Mutating an antibody Fv against a bacterial glycoside hydrolase family 31 C-terminal domain-containing protein

Target sequence: MICSLDFYFPGQGFESVNNQFMLGETILVAPVDKKESSRTVVLPKGKWLADDGKIYKGGKTYNMEVPLNRLPYFVLVK

Starting Fv, numbered sequentially along each chain: VH: EVQLQQSGAELARPGASVKLSCKASGYTFTDYVMQWVKQRPGQGLEWIGAIIPINGFARYIQNFKGKATLTADKSSSTAYMQLSSLASEDSAVYYCARLSRTEDGGIELYWGQGTSVTVSS VL: DIVMTQSPASLSMAIGEKVTIRCITSTDIYQRLNWYQQKPGEPPKLLISEGSTLAPGVPSRFSSSGYGTDFVFTIENMLSEDVADYYCLQHLGLQLTFGGGTKLEIK

A model of the two together, with the target as the first chain:
Amino acid sequence: MICSLDFYFPGQGFESVNNQFMLGETILVAPVDKKESSRTVVLPKGKWLADDGKIYKGGKTYNMEVPLNRLPYFVLVK
Amino acid sequence: EVQLQQSGAELARPGASVKLSCKASGYTFTDYVMQWVKQRPGQGLEWIGAIIPINGFARYIQNFKGKATLTADKSSSTAYMQLSSLASEDSAVYYCARLSRTEDGGIELYWGQGTSVTVSS
Amino acid sequence: DIVMTQSPASLSMAIGEKVTIRCITSTDIYQRLNWYQQKPGEPPKLLISEGSTLAPGVPSRFSSSGYGTDFVFTIENMLSEDVADYYCLQHLGLQLTFGGGTKLEIK
Repeated sequence: MICSLDFYFPGQGFESVNNQFMLGETILVAPVDKKESSRTVVLPKGKWLADDGKIYKGGKTYNMEVPLNRLPYFVLVK
Repeated sequence: EVQLQQSGAELARPGASVKLSCKASGYTFTDYVMQWVKQRPGQGLEWIGAIIPINGFARYIQNFKGKATLTADKSSSTAYMQLSSLASEDSAVYYCARLSRTEDGGIELYWGQGTSVTVSS
Repeated sequence: DIVMTQSPASLSMAIGEKVTIRCITSTDIYQRLNWYQQKPGEPPKLLISEGSTLAPGVPSRFSSSGYGTDFVFTIENMLSEDVADYYCLQHLGLQLTFGGGTKLEIK
């Protein structure tokens, strides 16, 4: 089930975030909507595990390299 | 270049404990989860657990709770696994591993060379 | 915990035959499944990432399909160099799960 960030993380200023989505309660996906190698990713509060094993502190916005044939995803782990 | 250098082979008696090390280089140690995997001779791969080095949080598969203890030393970029109450079924090669992105955007495990543990009476 | 069932556990095939190996997960892992080949004394080698993407340098006779809970790995036209153990791996979250493995031998 695909939902907005604001659905699962209300009151954190995500009402206008429309280029990132939740798959269930713990998986955040950030599709690349153009042929660009990077994008910004907003991570809600918590600790997030990226698909390559990297841990990110949430409550922040990151600029990230995104390979063209990969969908960046993050799993909430705490 | 990512490198995971594991400690040397261990020979131990039943009931003893051993502490295996995995020294990381070529990346920021505290940014990545470290995985631990067991493989007994002629057997399959078995996930033991993982540690988040920045805060020391570890998760274990049920069968290894109480058997394995994962720690990390941020200052030396080294992950450790202690195995306690050793028995013959603990004789295996133990790998540390880290997920990594391939050149074409895929995901793979980058493996250490493995540490052989032999438990014999 | 995510449970993985890999079948068959062993397989004897003639050169040139088609090899098929299946992995089924207990929960939806989307495309987060990799296939590995392991030869004696070596760490596993990645063959296929993310359900279906061949790793660099892997021959096109290897392929895989599937999404969600059911994944199929295929070797077309088996060669003697393909004798090895094969494993699937799910890597959706913090826990990794390996399939039980498939020993592939020449008949």

Every structure and binding effect described here was a computational prediction, not a measurement.

In our computational screen, the first design, with VH V to N at position 33, VH F to E at position 57 and VL H to W at position 91, was predicted to weaken binding greatly. No reliable complex emerged. In the parent, the starting Fv, VH V33 lay against target I55 and shared a backbone hydrogen bond with target G53, so polar asparagine may have suited that spot poorly.

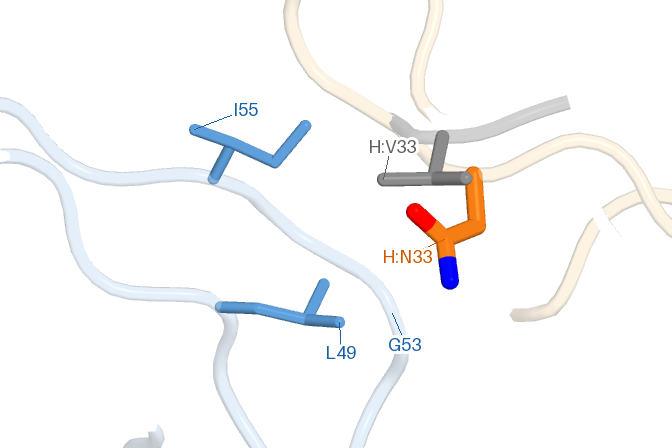
VH V to N at position 33 near target L49, G53 and I55, with the old side chain gray, the new one orange and the target blue. Here and below, any dashes link polar atoms that lie close in one sampled model; the description keeps to bonds found in a majority of the models.

VH N to Y at position 55, VH G to Y at position 105 and VL L to K at position 92 likely made a far poorer binder than the parent. Its placement was uncertain. VL L92 had rested on target I27 and Y73, while the other two residues only grazed the target and may have lacked room for rings.

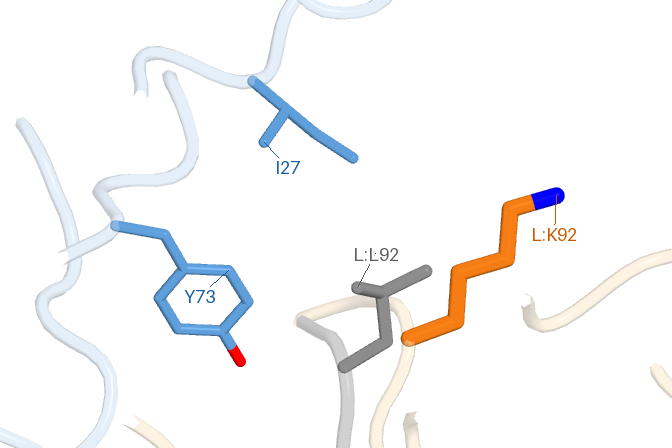
VL L to K at position 92, overlaid on the parent's pose, near target I27 and Y73.

For VH F to D at position 57, R to W at position 59 and D to N at position 104, the predicted binding outlook was positive. VH D57 traded the phenylalanine's contact with target K78 for a salt bridge to target K47, and VH W59 reached target V77, where arginine had made no lasting contact. Charge pairing and added hydrophobic contact plausibly outweighed the backbone hydrogen bond to target N69 lost at VH position 104. This design became the parent.

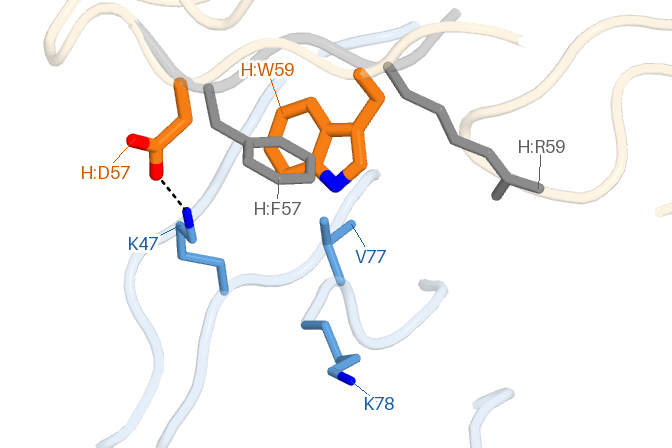
VH F to D at position 57 and R to W at position 59, near target K47, V77 and K78.

With VH V to L at position 33, VL G to A at position 51 and VL L to R at position 92 installed, the Fv was predicted to be a far inferior binder. VH V33 had touched target I55 and VL L92 target I27, whereas VL G51 had no stable contact. Without a dependable model, the cause stayed unclear.

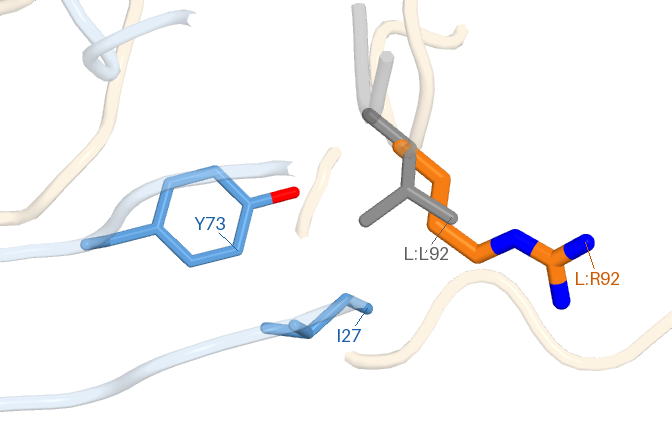
VL L to R at position 92, overlaid on the parent's pose, near target I27 and Y73.

Our screen predicted that VH D to T at position 31, VH V to Y at position 33 and VL L to V at position 92 would weaken binding sharply. The complex could not be modelled with confidence. Threonine could not keep the salt bridge from VH D31 to target K54, and tyrosine may have crowded the backbone pairing with target G53.

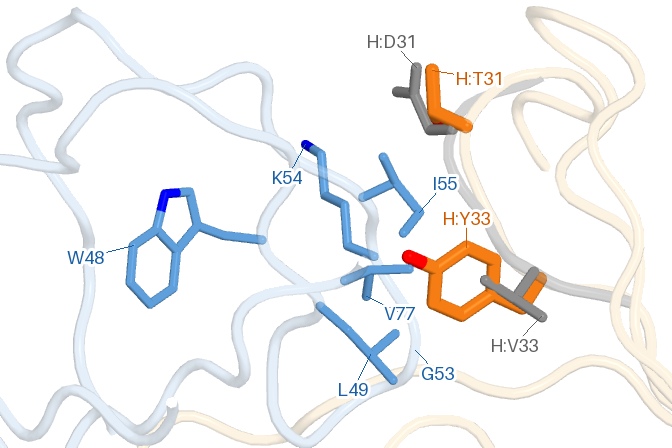
VH D to T at position 31 and V to Y at position 33, overlaid on the parent's pose, near target L49, G53, K54 and I55.

VH D to L at position 31, VH Y to R at position 32 and VL G to I at position 93 likely gave a much poorer binder than the parent. No trustworthy arrangement appeared. VH D31 and Y32 had both lain against target K54, so removing an acid and adding a base beside that lysine may have turned attraction into repulsion.

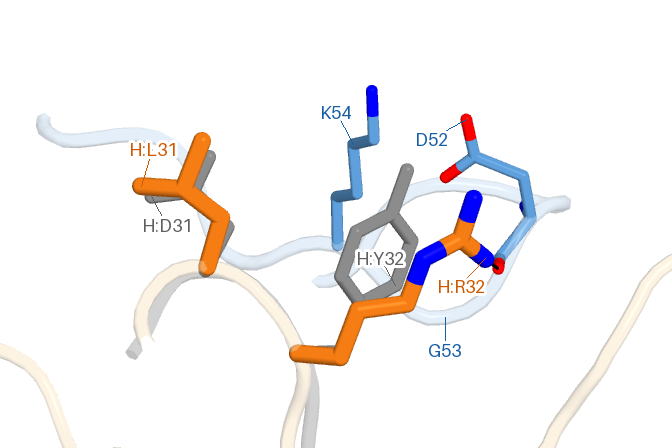
VH D to L at position 31 and Y to R at position 32, near target D52, G53 and K54.

The computed binding outlook for VH Y to F at position 32, VH G to A at position 105 and VL G to F at position 93 was negative. VL F93 gained contacts with target I27, Y73 and V75, and VH A105 with target P67. However, VH F32 no longer touched target G53, and VH D57 lost its salt bridge to target K47. Gains in one region apparently came at another's expense.

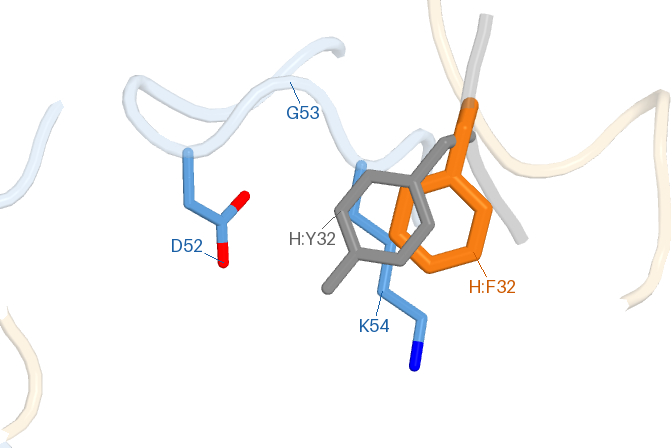
VH Y to F at position 32, near target D52, G53 and K54.

Once VH W to R at position 59, VH I to T at position 107 and VL Q to P at position 95 were installed, a markedly inferior binder was expected. VH R59 only brushed target V77, and the salt bridge from VH D57 to target K47 disappeared, which together may explain the drop. VH T107 exchanged packing against target D51 and D52 for a hydrogen bond to the D51 backbone. VL P95 made no lasting contact.

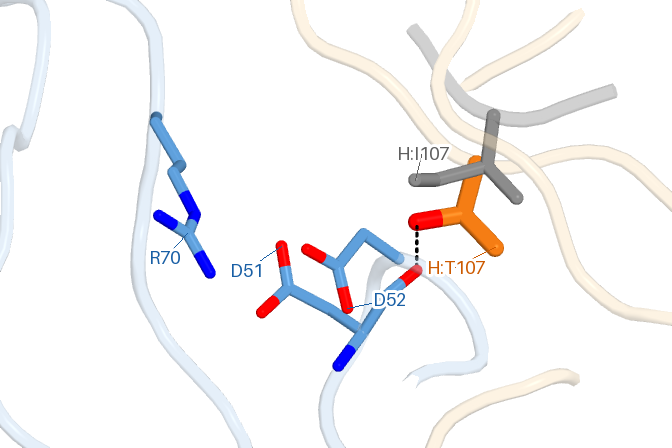
VH I to T at position 107, near target D51, D52 and R70.

In the screen, VH S to M at position 100, VH I to T at position 107 and VL L to R at position 92 were predicted to strengthen binding. VH T107 again bonded to the target D51 backbone, a reasonable role for a hydroxyl beside an acidic loop. VL R92 kept leucine's contact with target I27 and its backbone hydrogen bond to target Y73, while VH M100 hardly engaged. VH D57 and W59 also settled against target K78. This became the parent, although two of its mutations had appeared in unsuccessful designs: a group's outcome need not apply to each member.

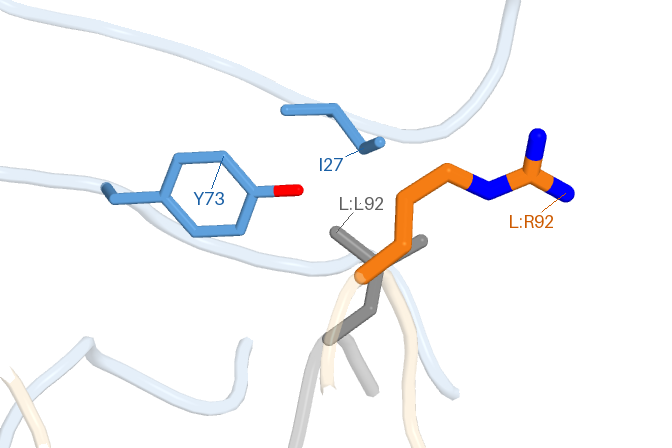
VL L to R at position 92, near target I27 and Y73.

VH W to Y at position 59, L to Y at position 99 and R to Q at position 101 likely produced a poorer binder than the parent. VH Y59 added hydrogen bonds to target K47 and K78, VH Y99 reached target D52, and VH Q101 removed a positive charge near target R70. These looked helpful, but VH Y32 and R98 both lost their hold on target D52, which may have mattered more.

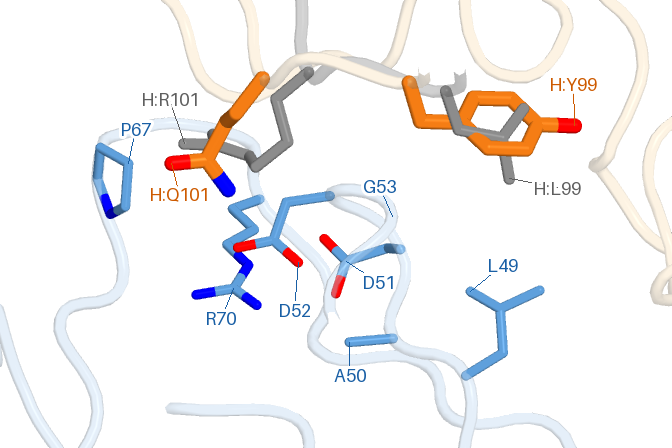
VH L to Y at position 99 and R to Q at position 101, near target D51, D52, G53 and R70.

With VH D to I at position 31, VH Y to A at position 32 and VL Y to F at position 30, the modelled binding outlook was strongly negative. The Fv found no convincing position. VH Y32 had covered target D52, G53 and K54, a span too wide for alanine, and isoleucine removed the acid beside K54.

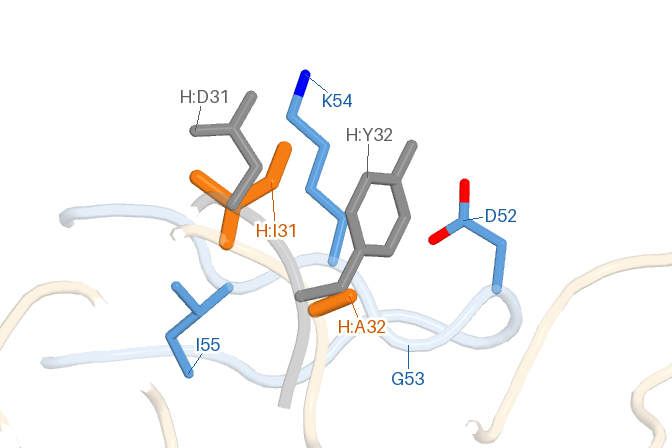
VH D to I at position 31 and Y to A at position 32, overlaid on the parent's pose, near target D52, G53, K54 and I55.

Carrying VH M to N at position 100, VH E to K at position 103 and VL R to L at position 92, the Fv was predicted to be an inferior binder. VH N100 remained peripheral, VH K103 lost the backbone hydrogen bond to target N69, and VL L92 only skimmed target I27 and Y73. VH D57 and W59 also stopped packing against target K78, suggesting a general loosening.

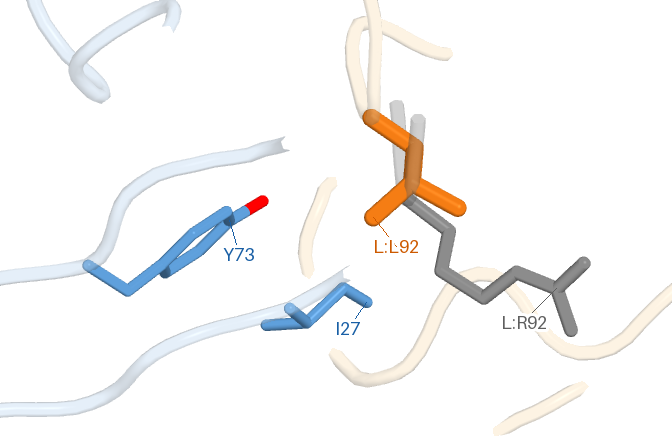
VL R to L at position 92, near target I27 and Y73.

The screen predicted much weaker binding for VH L to H at position 99, VL Y to F at position 30 and VL R to K at position 32. Each mutated residue gained a contact: VH H99 with target D52, VL F30 with target Y73, and VL K32 with the target D51 backbone. As with tyrosine at VH position 99, though, VH Y32 and R98 lost target D52. A ring there may have displaced them, but the contacts did not explain the size of the drop.

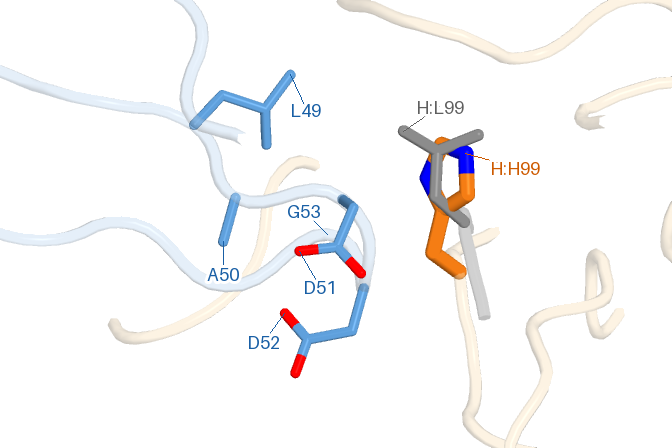
VH L to H at position 99, near target L49, D51, D52 and G53.

VH R to Y at position 98, VH L to A at position 99 and VL R to N at position 92 likely yielded a far poorer binder than the parent. The modelled complex was unreliable. VH R98 had hydrogen-bonded to the target D52 backbone and VH L99 had lain against target G53, so their replacements probably left that loop less supported.

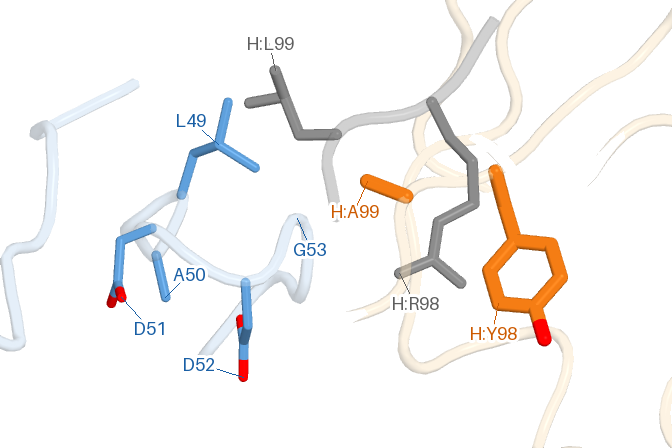
VH R to Y at position 98 and L to A at position 99, near target L49, D51, D52 and G53.

For VH D to F at position 57, VH M to S at position 100 and VL R to L at position 92, the predicted binding outlook was very unfavorable. These returns to starting residues gave no credible complex. VH D57 had by then formed salt bridges with both target K47 and K78, which phenylalanine could not replace.

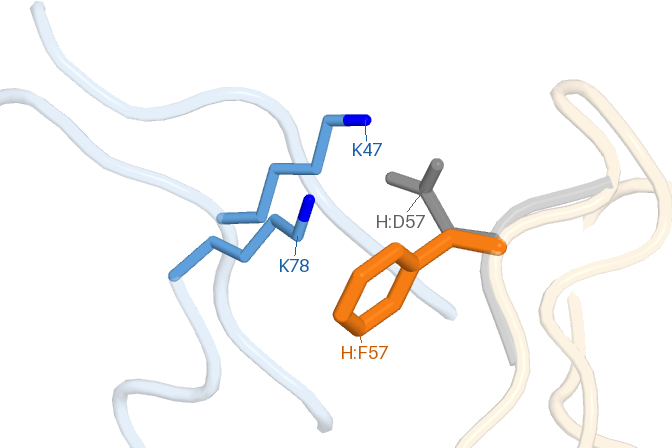
VH D to F at position 57, overlaid on the parent's pose, near target K47 and K78.

With VH V to L at position 33, I to E at position 54 and N to D at position 55 installed, the Fv was expected to prove a superior binder. VH D55 turned a glancing contact with target K47 into a salt bridge, plausibly the main gain, although it was not tested alone. VH E54 made no stable contact. VH L33, earlier part of an unsuccessful design, kept valine's contacts with target L49, G53 and I55, and VH L99 now reached target L49. All three mutations were retained.

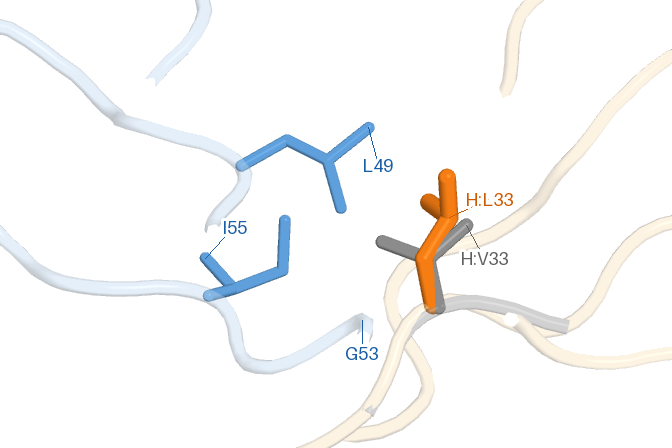
VH V to L at position 33, near target L49, G53 and I55.

That design was the best overall, with a confidently modelled interface and far better predicted binding than the start. It carried VH L33, E54, D55, D57, W59, M100, N104 and T107, plus VL R92.

Final Fv: VH: EVQLQQSGAELARPGASVKLSCKASGYTFTDYLMQWVKQRPGQGLEWIGAIIPEDGDAWYIQNFKGKATLTADKSSSTAYMQLSSLASEDSAVYYCARLMRTENGGTELYWGQGTSVTVSS VL: DIVMTQSPASLSMAIGEKVTIRCITSTDIYQRLNWYQQKPGEPPKLLISEGSTLAPGVPSRFSSSGYGTDFVFTIENMLSEDVADYYCLQHRGLQLTFGGGTKLEIK

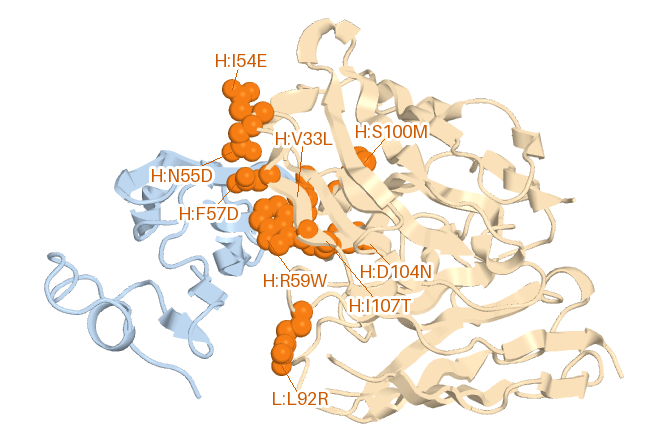
The final complex, with the target pale blue, the Fv pale orange and side chains that differ from the start as orange spheres.

Mutations always came in groups, so individual preferences remained inferences. The predictions favored acids at VH positions 55 and 57 facing target K47 and K78, with tryptophan at VH position 59 against target V77 and K78. Along target D51 to I55, they favored keeping VH D31 and Y32, aliphatic residues at VH positions 33 and 99, and side chains that hydrogen-bond to the target backbone, as VH R98 and T107 did. VL Y30, R32 and R92 covered target L23, Y73 and I27, respectively, with arginine at position 92 favored in the later designs. The predictions disfavored designs that removed the acids facing the target's lysines, replaced VH Y32 or W59, put a ring at VH position 99, or gained new contacts at the cost of established ones.